# Designing a minibinder for a Panagrolaimus GST N-terminal domain-containing protein

The target is a GST N-terminal domain-containing protein from Panagrolaimus, possibly a single domain of it.

Target sequence: MPEYELLYLHLGIRATPIRLMLTYLGIPFKDTTFDRKKEWPLLKPSLPFGHCPVLVIDKTTKIAQTVAIMHFLAKEHGLEPEGNLNQAFAEMFAHQCQDAFMAIRPWIRII

Starting binder: MTDEQADRFVEALKKEIKKVKKAVDDAADDDDDDDDDDDDDRSILLAALLLFILAEALFLLYFYLGVSPEEIRRIFRRVL

Every structure and every effect on binding described here comes from computation, not from experiment.

## 1. What does A12->Q do in the binder's first helix?

The variant is predicted to bind better and becomes the parent sequence. Alanine rests only against target T23, whereas glutamine also reaches target L20 and hydrogen-bonds to T23. The gain probably comes from a longer side chain offering both packing and a polar tip.

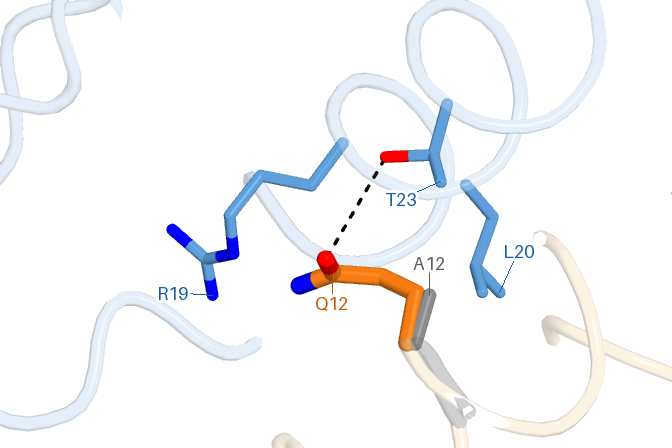
A12->Q, with the old side chain in gray, the new one in orange and target R19, L20 and T23 in blue. The close-ups each come from a single predicted structure, whose polar contacts are dashed; the text follows the consensus of the predictions, so the two can differ.

## 2. How does L49->H fare in the second helix?

It brings a predicted loss, so the parent sequence stays. Leucine sits against target I108. Histidine adds target I13 and I111, but binder L45 shifts off target W107 and I111. A polar ring may suit these greasy isoleucines poorly, even though it touches more of them.

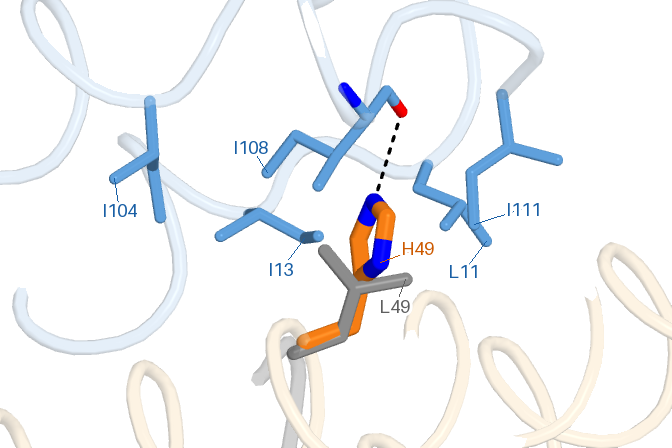
L49->H among target L11, I13, I104, I108 and I111.

## 3. What about L49->R at the same position?

This variant is predicted to bind worse and is set aside. Arginine trades leucine's packing on target I108 for contact with I110 and hydrogen bonds to the backbone of I108 and R109. Those bonds apparently do not repay placing a charge in a hydrophobic patch.

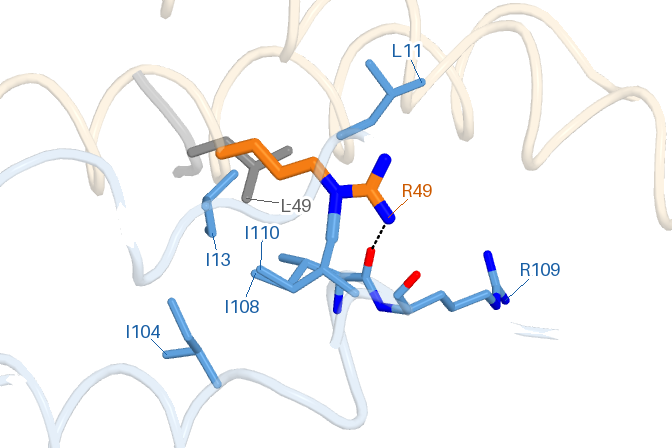
L49->R near target I13, I108, R109 and I110.

## 4. What follows from R8->H + F9->E + F52->M?

The result is a large predicted loss, with no reliable placement of the binder. In the parent sequence, R8 hydrogen-bonds to the backbone of target T23 and Y24, F9 leans on target L20, and F52 nestles among target I13, C97, A100, F101 and I104. A charge beside L20 could be costly, but the swaps cannot be judged separately.

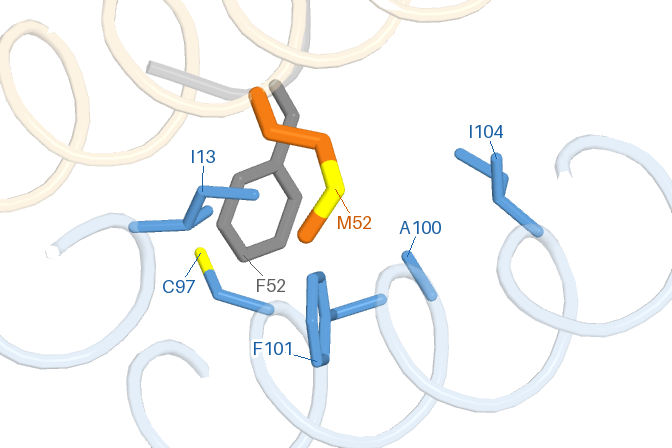
F52->M among target I13, C97, A100, F101 and I104.

## 5. How does the second helix respond to A47->L + E56->T + F59->G?

Predicted binding is about unchanged, and the parent sequence stays. Binder position 47 makes no lasting target contact either way, and T56 keeps glutamate's packing on target P17 and C97. Glycine gives up nearly all of F59's contact with target M70, A90, F93 and A94, suggesting that this ring matters less than its contacts imply.

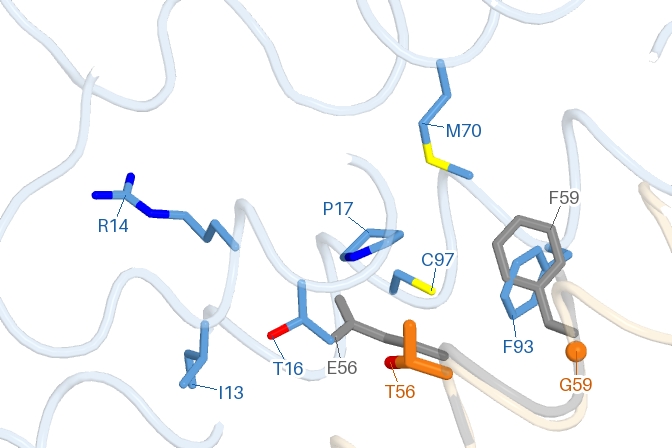
E56->T + F59->G near target P17, M70, F93 and C97.

## 6. What happens with M1->P + L45->A + F59->G?

A predicted gain makes this the new parent sequence. At the binder's tip, proline keeps methionine's contact with target Y24. In the second helix, A45 meets target I110 and I111 where leucine met W107 and I111, while G59 only grazes target F93.

Binder I44 now covers W107, V24 reaches I111 and F9 reaches Y24. Smaller side chains may let the helices settle more snugly, though no single swap can take the credit.

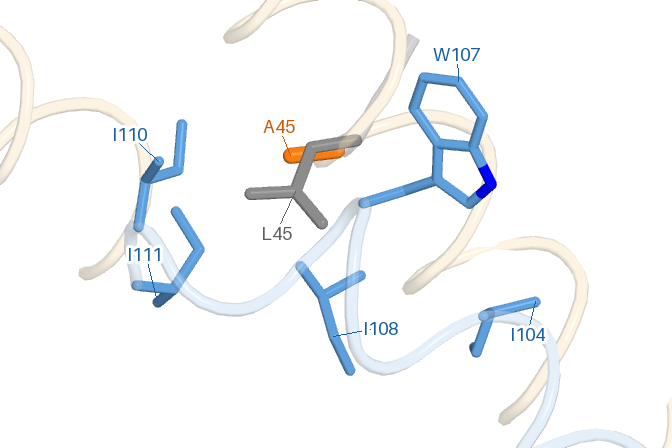
L45->A beside target W107, I108, I110 and I111.

## 7. Where does V20->L + A23->V + A48->I lead?

The variant is predicted to bind worse and is dropped. In the first helix, position 20 goes from brushing target I13 to resting on L11, which position 23 still touches. In the second, position 48 stays on target I104. However, binder L49 loses target L11 and F52 loses target R14, so the added bulk may displace useful neighbors.

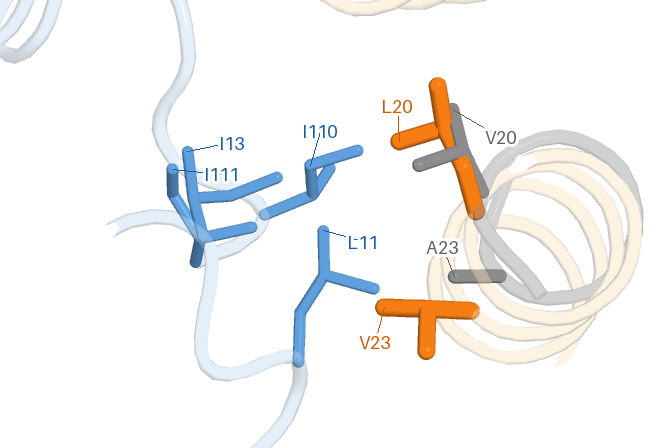
V20->L + A23->V near target L11, I13, I110 and I111.

## 8. What comes of E16->F + A23->E + L60->K?

It is predicted to bind far worse, and its docking becomes uncertain. Phenylalanine cannot make E16's hydrogen bond to target T16 or its salt bridge with R19. The other swaps put charges where A23 meets target L11 and where L60 meets target P17, L20 and M21. Any of these mismatches could contribute.

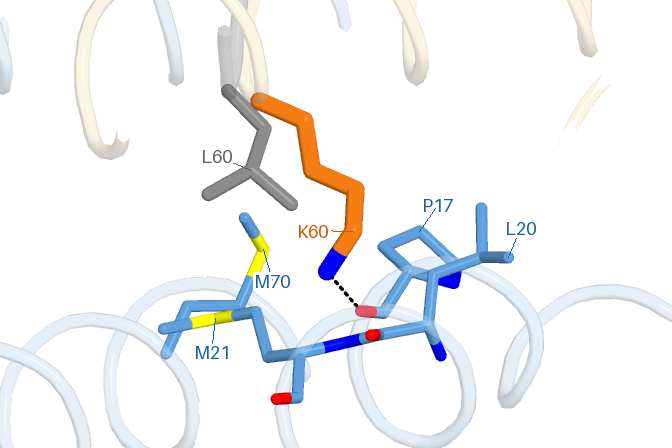
L60->K beside target P17, L20, M21 and M70.

## 9. What does P1->S do at the binder's tip?

This swap gives a predicted loss and is not kept. Proline lies against target Y24, as the original methionine did, while serine finds no stable partner. A nonpolar surface probably suits the tyrosine ring better, although distant contacts also slip, including binder A48 with target I104.

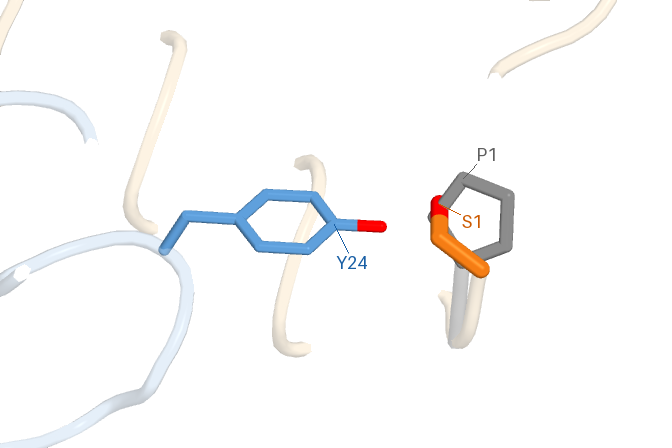
P1->S next to target Y24.

## 10. How does P1->L + F52->A + F63->Y turn out?

The predicted loss is large. L1 still touches target Y24, and Y63 keeps phenylalanine's partners, target F89, A90 and F93. Alanine at 52, however, holds only target F101, abandoning I13, R14, C97 and I104. That emptied space is the likeliest cause, though the other swaps may share in it.

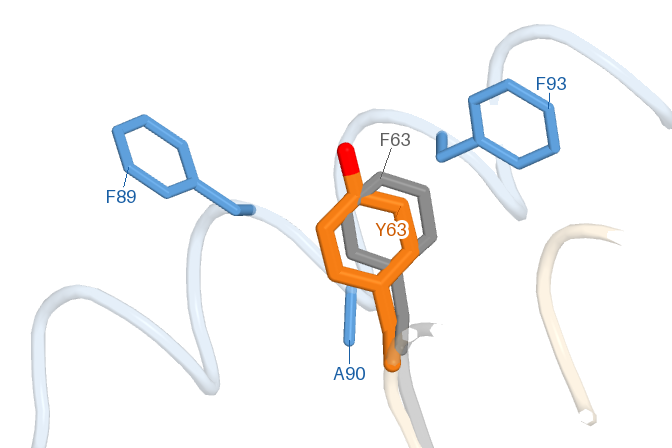
F63->Y against target F89, A90 and F93.

## 11. What is the effect of R8->H + A23->P + L49->M?

This variant is predicted to bind much worse. H8 keeps arginine's hydrogen bond to the target T23 backbone but loses the one to Y24. M49 retains leucine's contacts and adds target I111. P23 hardly reaches target L11, and binder K19 lets go of L11 too, perhaps because proline distorts the first helix.

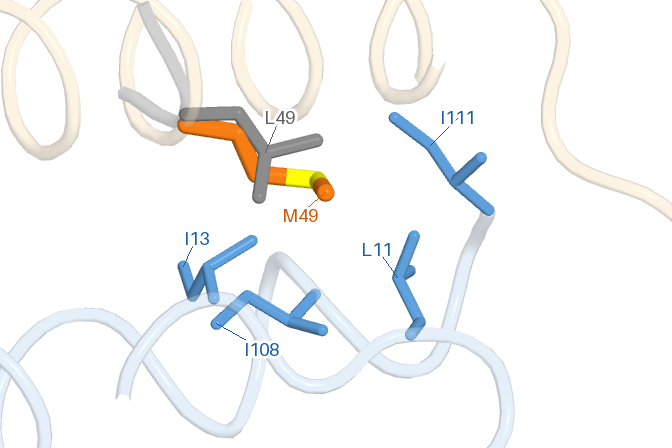
L49->M among target L11, I13, I108 and I111.

## 12. What does F63->L change late in the second helix?

The variant is predicted to bind worse, so the parent sequence stands. Leucine still touches target A90 and F93 but no longer F89. Hydrophobicity alone seems insufficient here, as phenylalanine's broad ring can span both of the target's aromatic side chains.

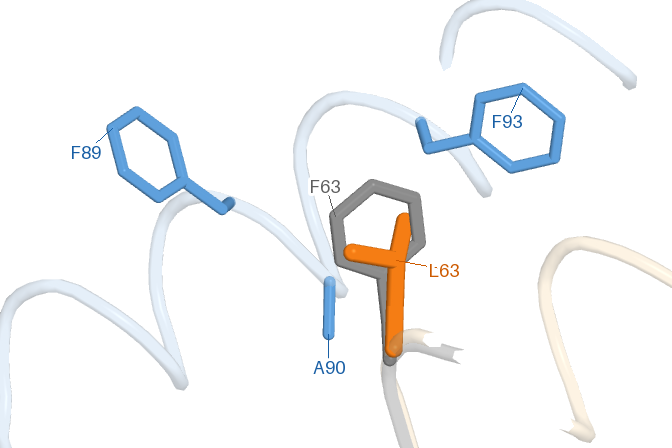
F63->L against target F89, A90 and F93.

## 13. How does E56->Q compare with the parent sequence?

Binding is predicted to be about the same, and the swap is not adopted. Glutamine keeps the packing on target P17 and C97 and adds hydrogen bonds to target Q98 and the I13 backbone. Binder A48, L49 and F52 each lose some packing, which may offset them. Glutamate's charge appears dispensable.

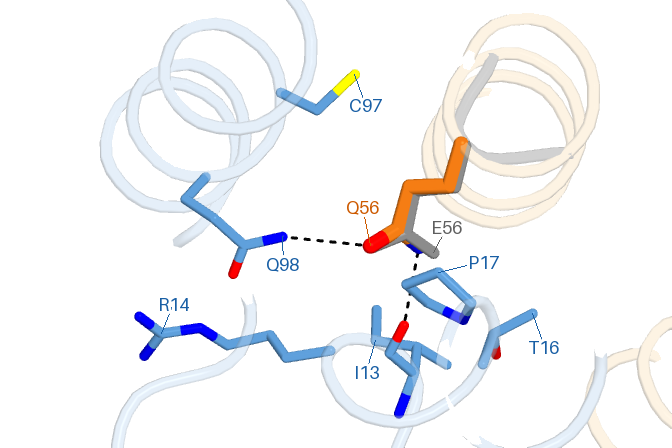
E56->Q near target I13, P17, C97 and Q98.

## 14. What results from L49->D + E56->K + L65->Y?

There is a large predicted loss. D49 forms a salt bridge with target R105 but surrenders leucine's contacts with L11 and I108. K56 keeps target P17 and loses C97, while Y65 touches target Y24 and L79 as leucine did. Polar residues again seem ill suited to position 49, although this variant does not isolate that swap.

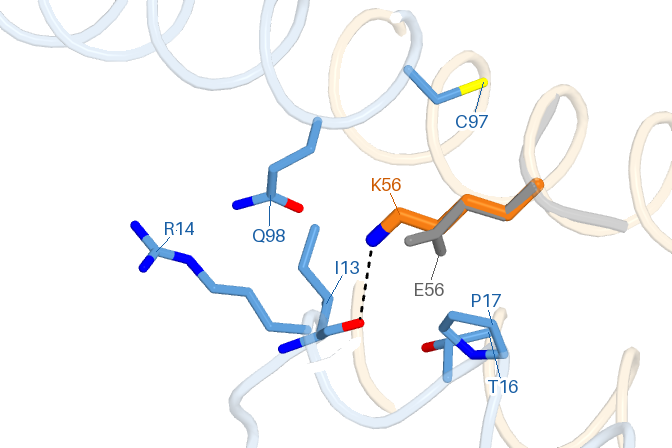
E56->K near target P17, C97 and Q98.

## 15. How does L49->M + F52->R + L60->Y behave?

It is predicted to bind far worse, with no trustworthy model of the complex. Arginine brings a charge to F52's largely nonpolar site around target I13, F101 and I104. Tyrosine may crowd L60's place against target P17, L20 and M21. Methionine is a milder replacement for L49, but its share is unknown.

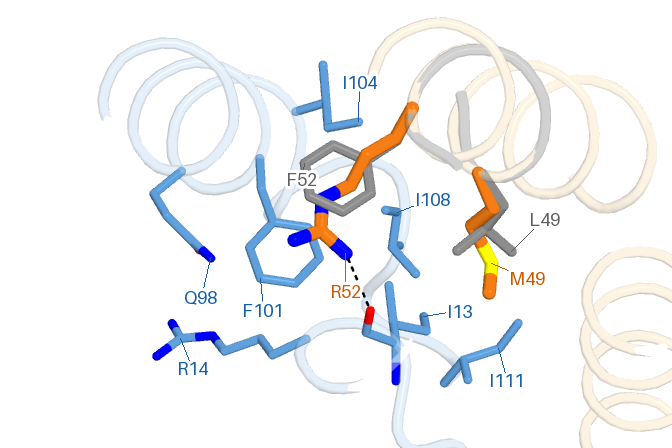
L49->M + F52->R among target I13, R14, F101, I104 and I108.

## 16. What happens with K19->E + L49->I + F52->M?

A predicted loss leaves the parent sequence in place. Glutamate removes a positive charge near target R19, but also lysine's hydrogen bond to the target L11 backbone and most of its packing there. I49 loses L11 as well, and M52 gains target A100 while releasing I13 and R14. Together they seem to loosen the hold on this target loop.

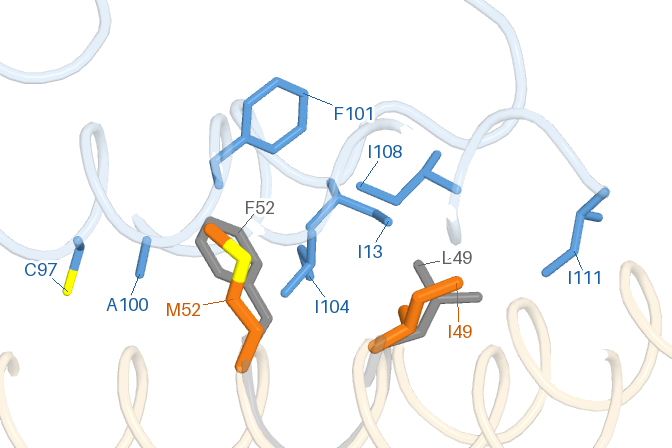
L49->I + F52->M among target I13, C97, F101, I104 and I108.

## 17. What does D41->L + F63->V + Y64->E do in the second helix?

The variant is predicted to bind much worse. Position 41 merely skims the target before and after, and V63 loses target F89. E64 keeps only target M21, whereas tyrosine also touches M70, A74, P81 and A90. Removing both rings and adding a charge probably leaves this hydrophobic region poorly filled.

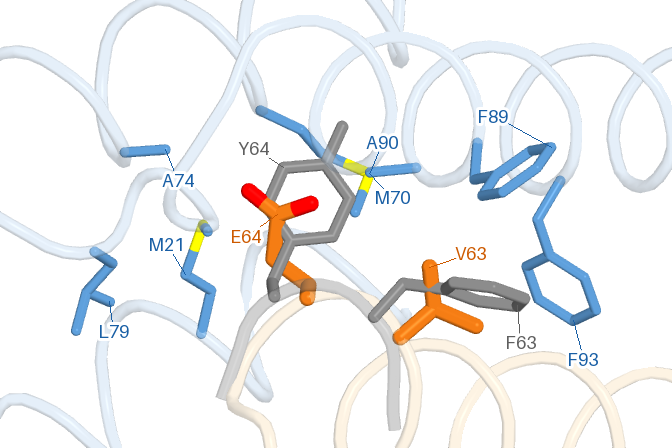
F63->V + Y64->E near target M21, M70, A74, F89 and F93.

## What the target wants from a binder

The best design, from variant 6, carries M1->P + A12->Q + L45->A + F59->G. It has a confidently modelled interface and is predicted to bind better than the starting binder.

Final sequence: PTDEQADRFVEQLKKEIKKVKKAVDDAADDDDDDDDDDDDDRSIALAALLLFILAEALGLLYFYLGVSPEEIRRIFRRVL

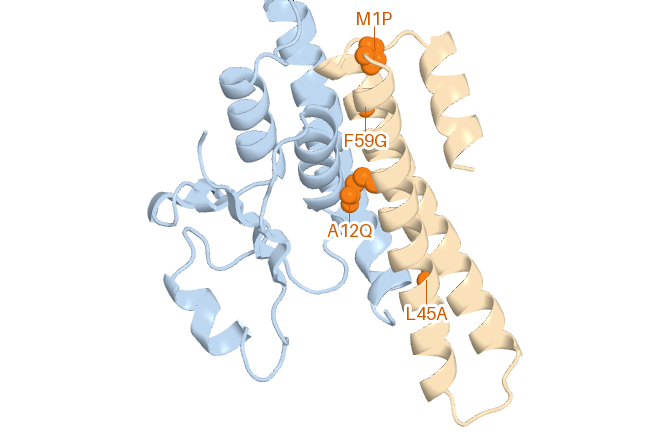
The final complex, with the target in pale blue, the binder in pale orange and the changed side chains as orange spheres.

The predictions favor a hydrophobic second helix. Single swaps support leucine at binder position 49, by target L11, I13 and I108, and phenylalanine at 63, across target F89 and F93. Combined swaps suggest, less directly, keeping F52, L60 and Y64 in their largely nonpolar sites. Positions 45 and 59 can be small, and 56 tolerates glutamine.

At the binder's tip and along its first helix, the predictions favor proline over serine against target Y24, and glutamine at 12 beside target L20 and T23. Binder R8, F9, E16 and K19 also look worth keeping, though none was changed alone.

They disfavor charges in hydrophobic patches, proline within the first helix, and added bulk at 20, 23 and 48 together. Extra hydrogen bonds bring no predicted gain in the variants where hydrophobic packing slips around position 49.